Reading a nanobody's interface with a Paraglomus protein

The target is 2452_t:CDS:1 from Paraglomus, possibly just one domain of it: MTNWSPQEDEALIRLHKRLGSAWIAIARKIKTKNARECADRWRNTLSPGINSGPFTLFERQLIVYLHNIYGPRWSRIASQLPGRTSQKVKNCWYSMRRAEDTRIRNEAVRSIRQQMAITRLLN

The starting binder is a nanobody of 114 residues: QVQLVESGGGLVQVGGSLRLSCVVSGSTFSISAVGWYRQAPGKRREMVADILSPDIIRYAGSVKGRFTISRDNAKKTSYLQMNNVKPEDTGVYYCRLTGFRSYWGQGTQVTVSS

In silico complex, binder last:
Amino acid sequence: MTNWSPQEDEALIRLHKRLGSAWIAIARKIKTKNARECADRWRNTLSPGINSGPFTLFERQLIVYLHNIYGPRWSRIASQLPGRTSQKVKNCWYSMRRAEDTRIRNEAVRSIRQQMAITRLLN
Amino acid sequence: QVQLVESGGGLVQVGGSLRLSCVVSGSTFSISAVGWYRQAPGKRREMVADILSPDIIRYAGSVKGRFTISRDNAKKTSYLQMNNVKPEDTGVYYCRLTGFRSYWGQGTQVTVSS
């Protein structure tokens, strides 16, 4: 399970400070996560320099811009976004694409409904 | 519906200046870049410049130092200032809006005469 509680995050931070990147030993002490899950949580979220906050408008603009240049080369794109991982950049891009696809679909549905209403008025 | 309308093309003497404008209308992504491309007869369409923000700008090597791209987000307009023009700058200039989708204008002719 990849969901992390605040208590688990605190434990991971404390254990990493004491044990370094000894993920098997850390996982044994946390008990609710395996070594891979601990390493992933640290690398992607908790390590110093990671910005876990929402992507800014500028960062979102830059992700789309660089994707149009590089394609799905997420590590290359992420190198231009300090504090952001390639995994988070990829997820951000797909989330924005899904939102745009939904917007387009909803506009199409509204247009059909509007045309049907006009048709009824014209007999 | 997204529409791009270019203006400012025409005849210009070698060494002269010309300013192109591109006004974008309709529903667009808030995260789009604006670019200028050109196509000379018998050649492929090539990128001239594009701009995401004042800090994120690209130029083709052949126009760097002579052309300046800018955008005014309030007016949804991009400008291409063409200075010290050369005969090789002759062609049709196209505005492009690039986001999750790309949109193109109809183009404006620039002709550099000697």

The site is a helical surface of the target, running from Leu57 to Ile69 and from Trp93 to Ile104. The binder's CDR1 lies by the target's Gln61, CDR2 around Tyr65, and CDR3 against Asn68 and the later stretch. Residues are numbered sequentially along each chain, not by an antibody convention. Every structure and binding outcome here is computed, not measured.

Each trial mutates the running best, initially the starting design, and is compared with it. Mutations always belong to the binder.

Trial 1. The binder's Phe100, in CDR3, rests against the target's Val64, Trp93, Met96, Arg97 and Glu100. Would F100Y strengthen the grip?

Result: No, the predicted grip weakens greatly. Tyrosine keeps these neighbours except Trp93, and the binder's Arg101 gains a salt bridge to the target's Asp101 while nearing the like-charged Arg97. The added hydroxyl may fit poorly in this partly oily spot.

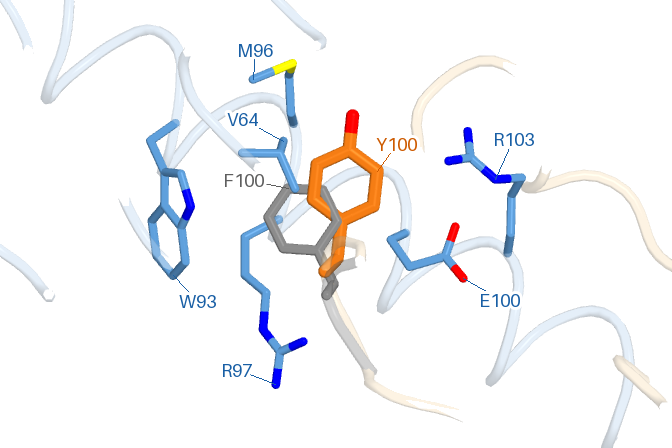
F100Y beside the target's Trp93, Met96 and Arg97, with the old side chain gray, the new one orange and target residues blue. These views use one predicted model apiece and draw its polar contacts as dashes; the text follows the consensus of the predictions, so the two can differ.

Trial 2. Is F100A, which strips the ring from that same well-surrounded phenylalanine, a gain or a loss?

Result: Seemingly a loss in predicted binding. Alanine keeps the target's Met96 and Arg97, adding a backbone hydrogen bond to the latter, but loses Val64, Trp93 and Glu100. The binder's Arg96 replaces Gly99 in bonding to the target's Asn68. A methyl group probably fills too little space.

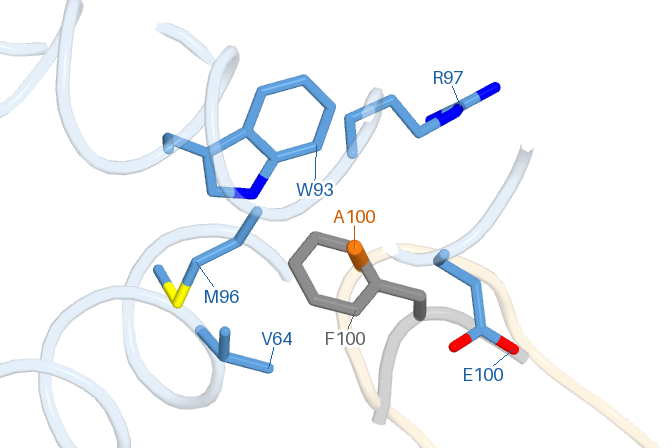
F100A with the target's Val64, Trp93, Met96 and Arg97.

Trial 3. The binder's Ser30 hydrogen-bonds through its backbone to the target's Gln61, Phe100 lies by Trp93, and Arg101 leans on Ile104. With S30Q, F100R and R101L, does binding drop?

Result: Yes, predicted binding drops steeply, and no reliable placement emerges. A positive charge beside the target's Arg97 could be unwelcome, but the three mutations cannot be separated.

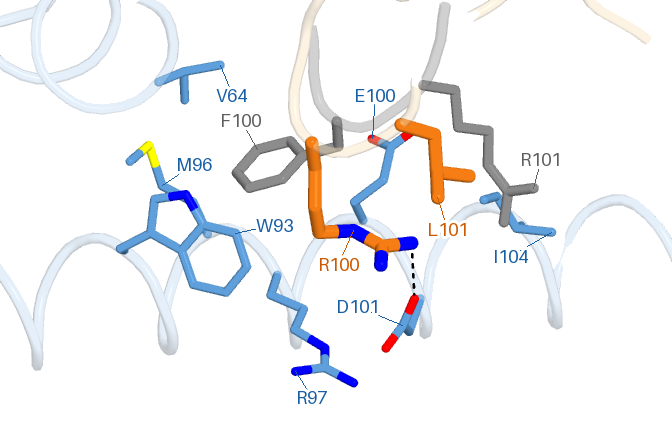
F100R and R101L near the target's Trp93, Arg97 and Ile104.

Trial 4. Would S30R alone, replacing the serine whose backbone bonds to the target's Gln61, tighten the hold?

Result: No, predicted binding stays roughly where it was. Arginine keeps the bond and adds nothing, as we might expect when the contact belongs to the main chain.

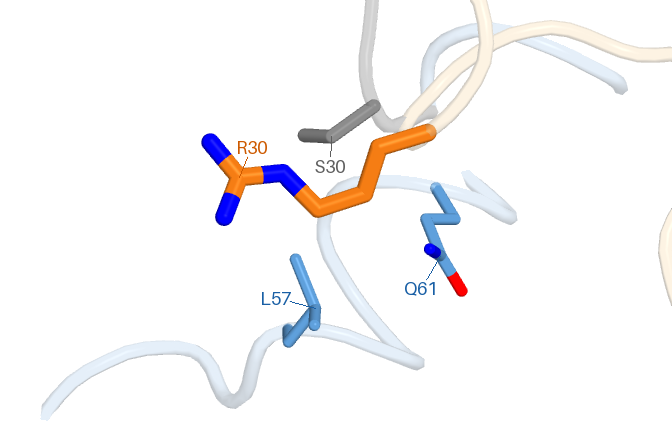
S30R beside the target's Leu57 and Gln61.

Trial 5. The binder's Phe29 has no lasting target contact, Ile31 grazes Leu57, Gln61 and Val64, and Phe100 reaches Trp93. Do F29N, I31Q and F100Y make a gain or a loss?

Result: Seemingly a large loss in the model. Asn29 brushes the target's Glu100 and Gln31 settles against Gln61, while Tyr100 again misses Trp93. The tyrosine could account for the result, given its effect alone.

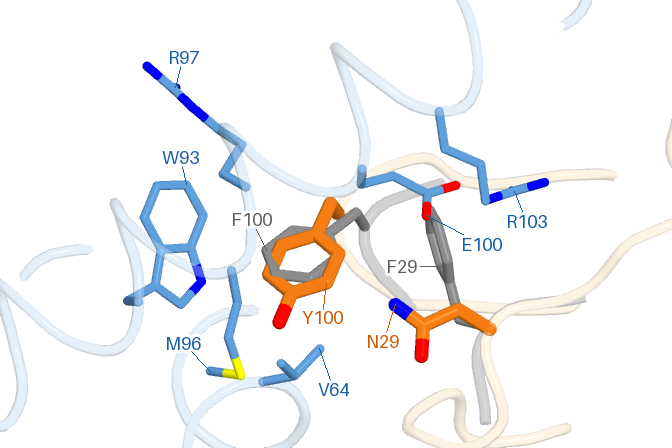
F100Y and F29N, with the target's Trp93, Met96 and Glu100.

Trial 6. The binder's Leu52, in CDR2, nestles against the target's Gln61, Leu62 and Tyr65; Thr98 meets Asn68, and Ile31 skims the helix. Judge I31T, L52F and T98S together: does binding drop?

Result: No, it is predicted to hold steady. Phe52 keeps leucine's partners and adds the target's Phe58, Thr31 rests on Gln61, and Ser98 only grazes Asn68. The binder's Arg101 also pairs with Glu107. A phenyl ring seems tolerable at 52, though gains and losses could be cancelling.

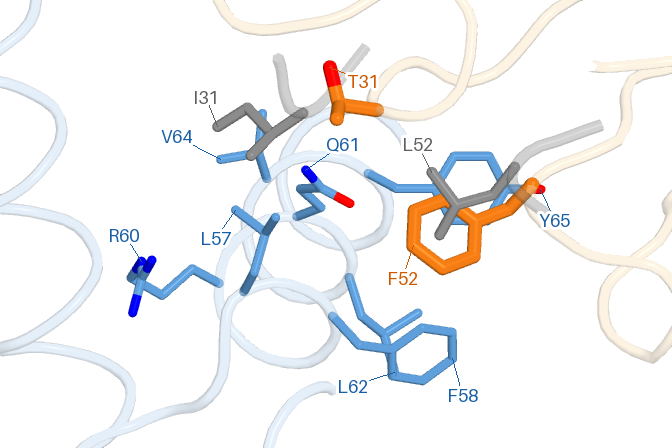
L52F and I31T by the target's Phe58, Gln61, Leu62 and Tyr65.

Trial 7. Would L52V, F100Y and R101L strengthen the grip? The outgoing residues touch, respectively, the target's Tyr65 region, Trp93 region and Ile104.

Result: No, the modelled grip is far weaker, with no trustworthy arrangement of the chains. Since F100Y is costly by itself, we learn little about the other two.

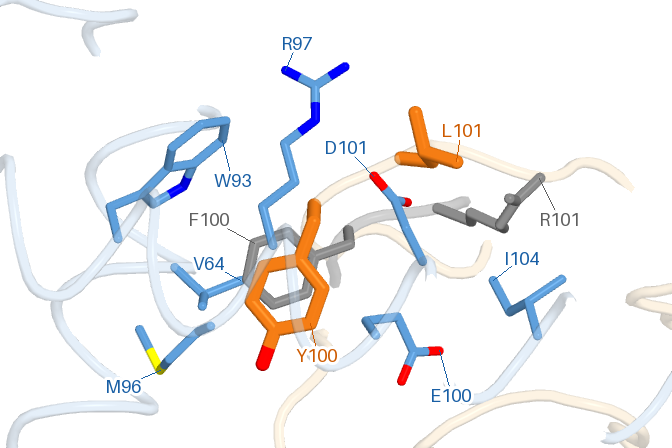
F100Y and R101L near the target's Trp93, Asp101 and Ile104.

Trial 8. The binder's Ile31 makes only glancing contact with the target's Leu57, Gln61 and Val64. Is I31S a gain or a loss, in your view?

Result: Seemingly a gain in predicted binding, and I31S joins the running best. Serine just brushes Gln61, and the binder's Ser30 loses its bond to that residue, so the contacts do not explain the improvement. Perhaps a small polar group suits this edge better than a poorly buried oily one.

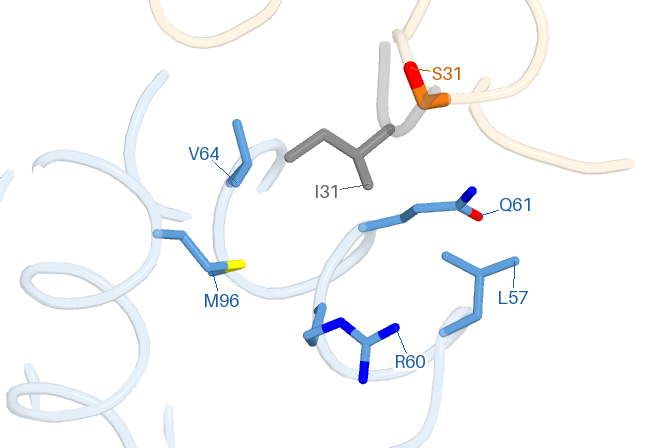
I31S beside the target's Leu57, Gln61 and Val64.

Trial 9. The binder's Arg58 hydrogen-bonds to the target's Tyr65 and touches Ile69, Thr98 meets Asn68, and Phe100 lies by Trp93. With R58Q, T98A and F100Y, does binding drop?

Result: Yes, the prediction falls sharply, and the binder finds no dependable position. Losing the arginine may matter, but Tyr100 again obscures the effects of its companions.

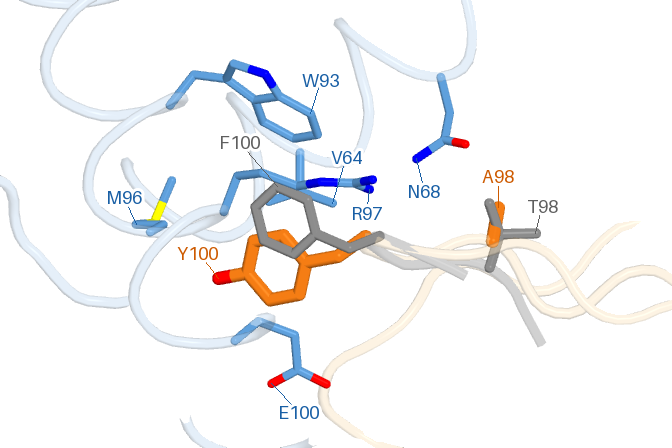
F100Y and T98A near the target's Asn68, Trp93 and Met96.

Trial 10. The binder's Ser31 brushes the target's Gln61, Asp50 touches and hydrogen-bonds to Tyr65, and Thr98 rests on Asn68. Would the bulkier set S31Y, D50Y and T98L grip harder?

Result: No, the predicted grip weakens, and the binder shifts. Tyr31 reaches the target's Leu57, Arg60 and Met96, Leu98 keeps Asn68, and CDR1 bonds to Glu100. But Tyr50 touches Tyr65 without the hydrogen bond, while the binder's Ala33 and Ile56 leave that ring. The added bulk may pry the cluster apart.

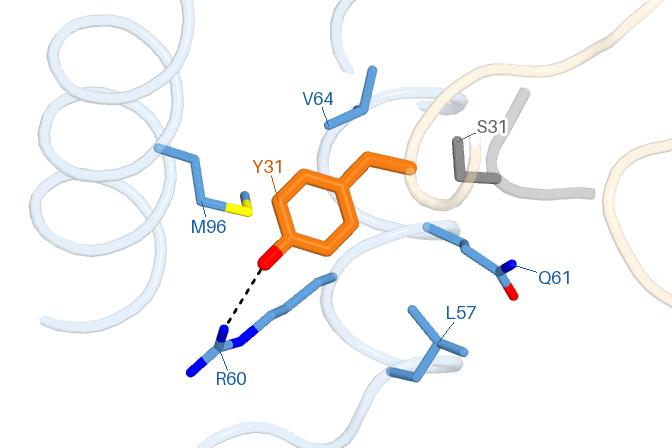
S31Y with the target's Leu57, Arg60 and Met96.

Trial 11. Is L52S, replacing the leucine that lies against the target's Gln61 and Tyr65, a gain or a loss?

Result: Seemingly a heavy loss, with no reliable complex predicted. This mutation stands alone, so position 52 clearly matters in the model. Serine is probably too short and polar to cover the surface that leucine buries.

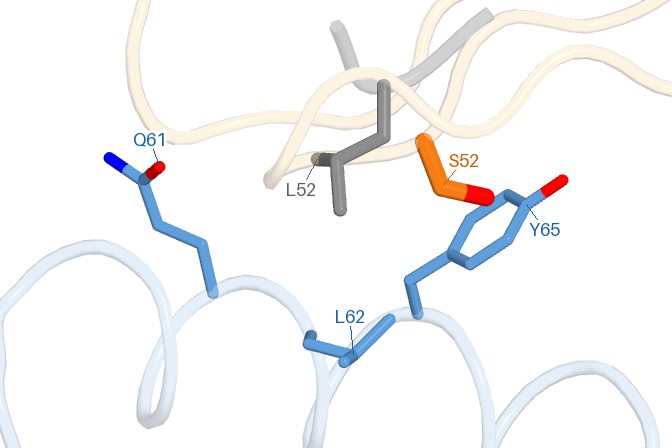
L52S, laid onto the earlier design's pose, beside the target's Gln61, Leu62 and Tyr65.

Trial 12. The binder's Asp50 and Arg58 both hydrogen-bond to the target's Tyr65, and Ser31 skims Gln61. Judge S31V, D50Q and R58F: does binding drop?

Result: No, predicted binding holds about steady, though the binder shifts. Gln50 and Phe58 only graze Tyr65, and Ala33 and Ile56 leave it. Meanwhile Val31 meets the target's Val64, Thr28 bonds to Glu100, and the backbones of Ser30 and Leu52 bond to Gln61. These contacts may compensate, so the Tyr65 bonds appear replaceable.

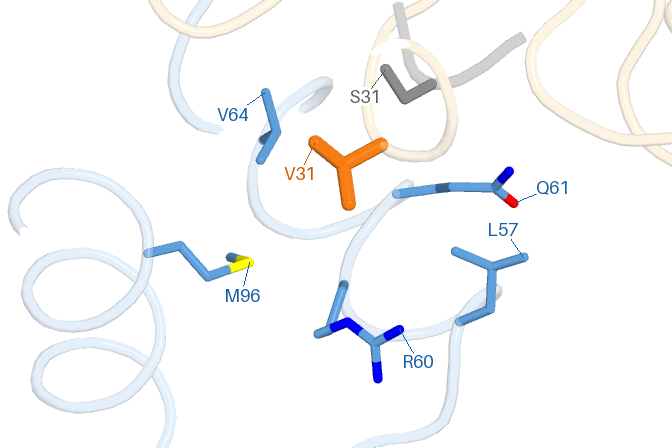
S31V with the target's Leu57, Gln61 and Val64.

Trial 13. The binder's Ser31 brushes the target's Gln61, Thr98 leans on Asn68, and Phe100 spans Val64, Trp93, Met96, Arg97 and Glu100. Would S31T, T98A and F100T strengthen the grip?

Result: Yes, predicted binding strengthens, and all three pass into the running best. Thr100 keeps Trp93, Met96 and Arg97, bonding to the last through the backbone. Ala98 touches Asn68 and adds a backbone bond there, while Thr31 grazes Leu57 and Gln61. The binder's Arg96 also bonds to Asn68, and Ser30 regains Gln61. Smaller side chains may let CDR3 sit closer, but no single mutation can take the credit.

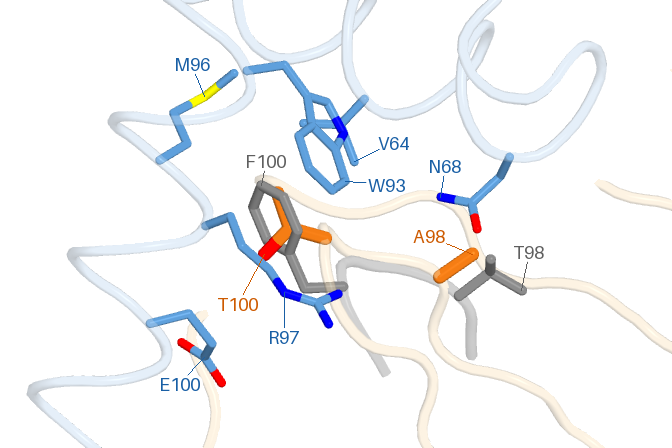
F100T and T98A against the target's Asn68, Trp93, Met96 and Arg97.

Trial 14. The binder's Thr31 lightly touches the target's Leu57 and Gln61. Is T31Q a gain or a loss?

Result: Seemingly neither; the prediction is a wash. Glutamine only skims Gln61, suggesting that this edge has room for a longer polar chain but little use for it.

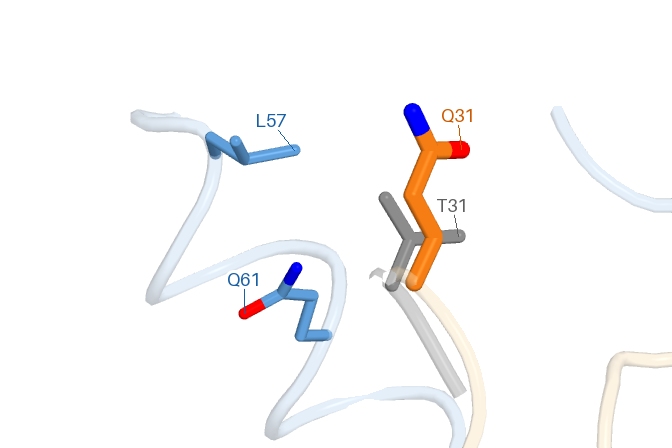
T31Q beside the target's Leu57 and Gln61.

Trial 15. The binder's Thr100 sits against the target's Trp93, Met96 and Arg97. With T100A, does binding drop?

Result: Yes, it drops in the model. Alanine keeps Arg97 and the backbone bond but loses Trp93 and Met96, despite new bonds from the binder's Ser27 to the target's Arg103 and from Ser102 to Asn68. Threonine's branched side chain probably supplies packing that the backbone bond cannot replace.

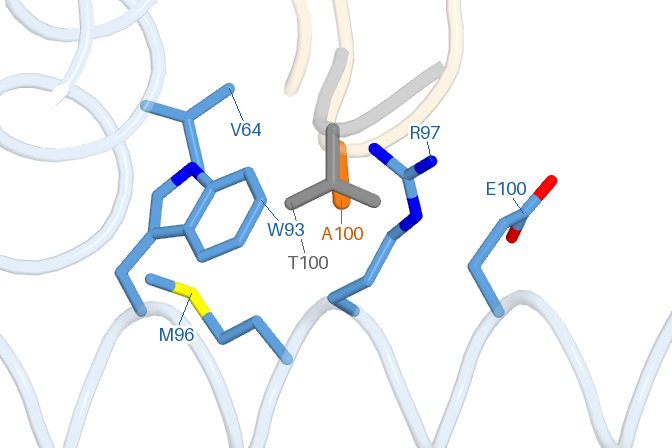
T100A with the target's Trp93, Met96 and Arg97.

Trial 16. The binder's Leu52 now rests on the target's Gln61 and Tyr65. Would the larger ring system of L52W strengthen the hold?

Result: No, the predicted hold is much weaker. Tryptophan lies against Val64, Tyr65 and Asn68 instead, and the binder's Ala33 and Asp50 lose Tyr65. New contacts appear from Ser27, Thr31 and Ser53, but the indole is probably too large for leucine's seat.

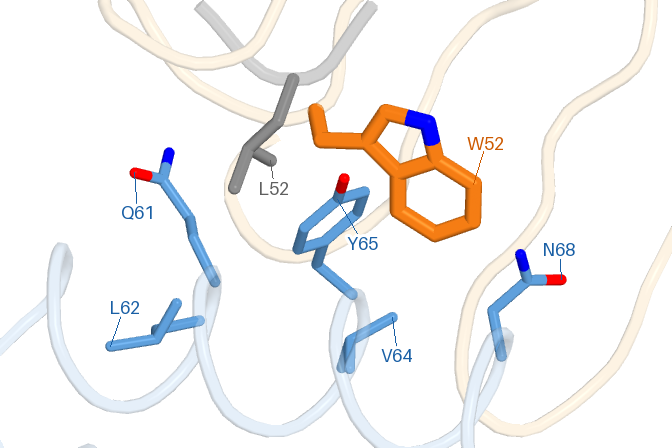
L52W among the target's Gln61, Val64, Tyr65 and Asn68.

Trial 17. The binder's Gly99 hydrogen-bonds through its backbone to the target's Asn68. Is G99R a gain or a loss, would you say?

Result: Seemingly a wash in predicted binding. Arginine keeps that bond and forms a salt bridge with the target's Glu100, but approaches the like-charged Arg103. The backbone bonds of the binder's Ser30 and Ala98 also go, perhaps cancelling the benefit.

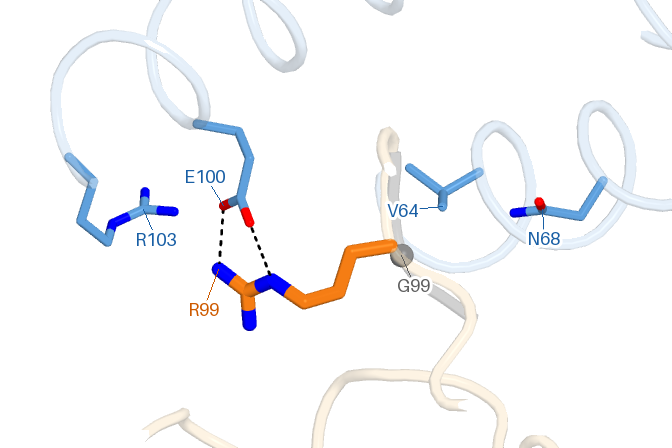
G99R near the target's Asn68, Glu100 and Arg103.

The best design overall comes from trial 13 and differs from the start by I31T, T98A and F100T. It is predicted to bind far better than the start, with a confidently modelled interface: QVQLVESGGGLVQVGGSLRLSCVVSGSTFSTSAVGWYRQAPGKRREMVADILSPDIIRYAGSVKGRFTISRDNAKKTSYLQMNNVKPEDTGVYYCRLAGTRSYWGQGTQVTVSS

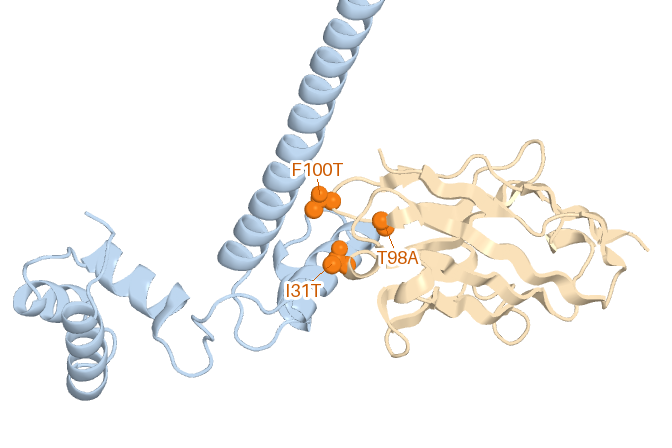
The whole final complex, with the target pale blue, the binder pale orange and the side chains that differ from the start as orange spheres.

So what does this target want? The predictions favor a medium-sized hydrophobic side chain at binder position 52, against the target's Gln61 and Tyr65. Leucine serves, and phenylalanine is tolerated in combination. The binder's Ala33, Asp50, Ile56 and Arg58 complete the cradle around Tyr65, although a shifted arrangement does about as well.

In CDR3, they favor a residue at 100 that reaches the target's Trp93, as phenylalanine and threonine do. The best design combines Thr100 with Ala98, and the binder's Arg96 and the backbones of 98 and 99 hydrogen-bond to Asn68. Its Arg101 pairs with the target's Asp101, though that position is never tested alone. At the edge, position 31 does well with a polar residue such as serine, threonine or glutamine, and position 30 accepts serine or arginine.

The predictions argue against tyrosine or alanine at 100 and serine or tryptophan at 52. They also give little reason to chase an extra salt bridge at the expense of close packing and backbone hydrogen bonds.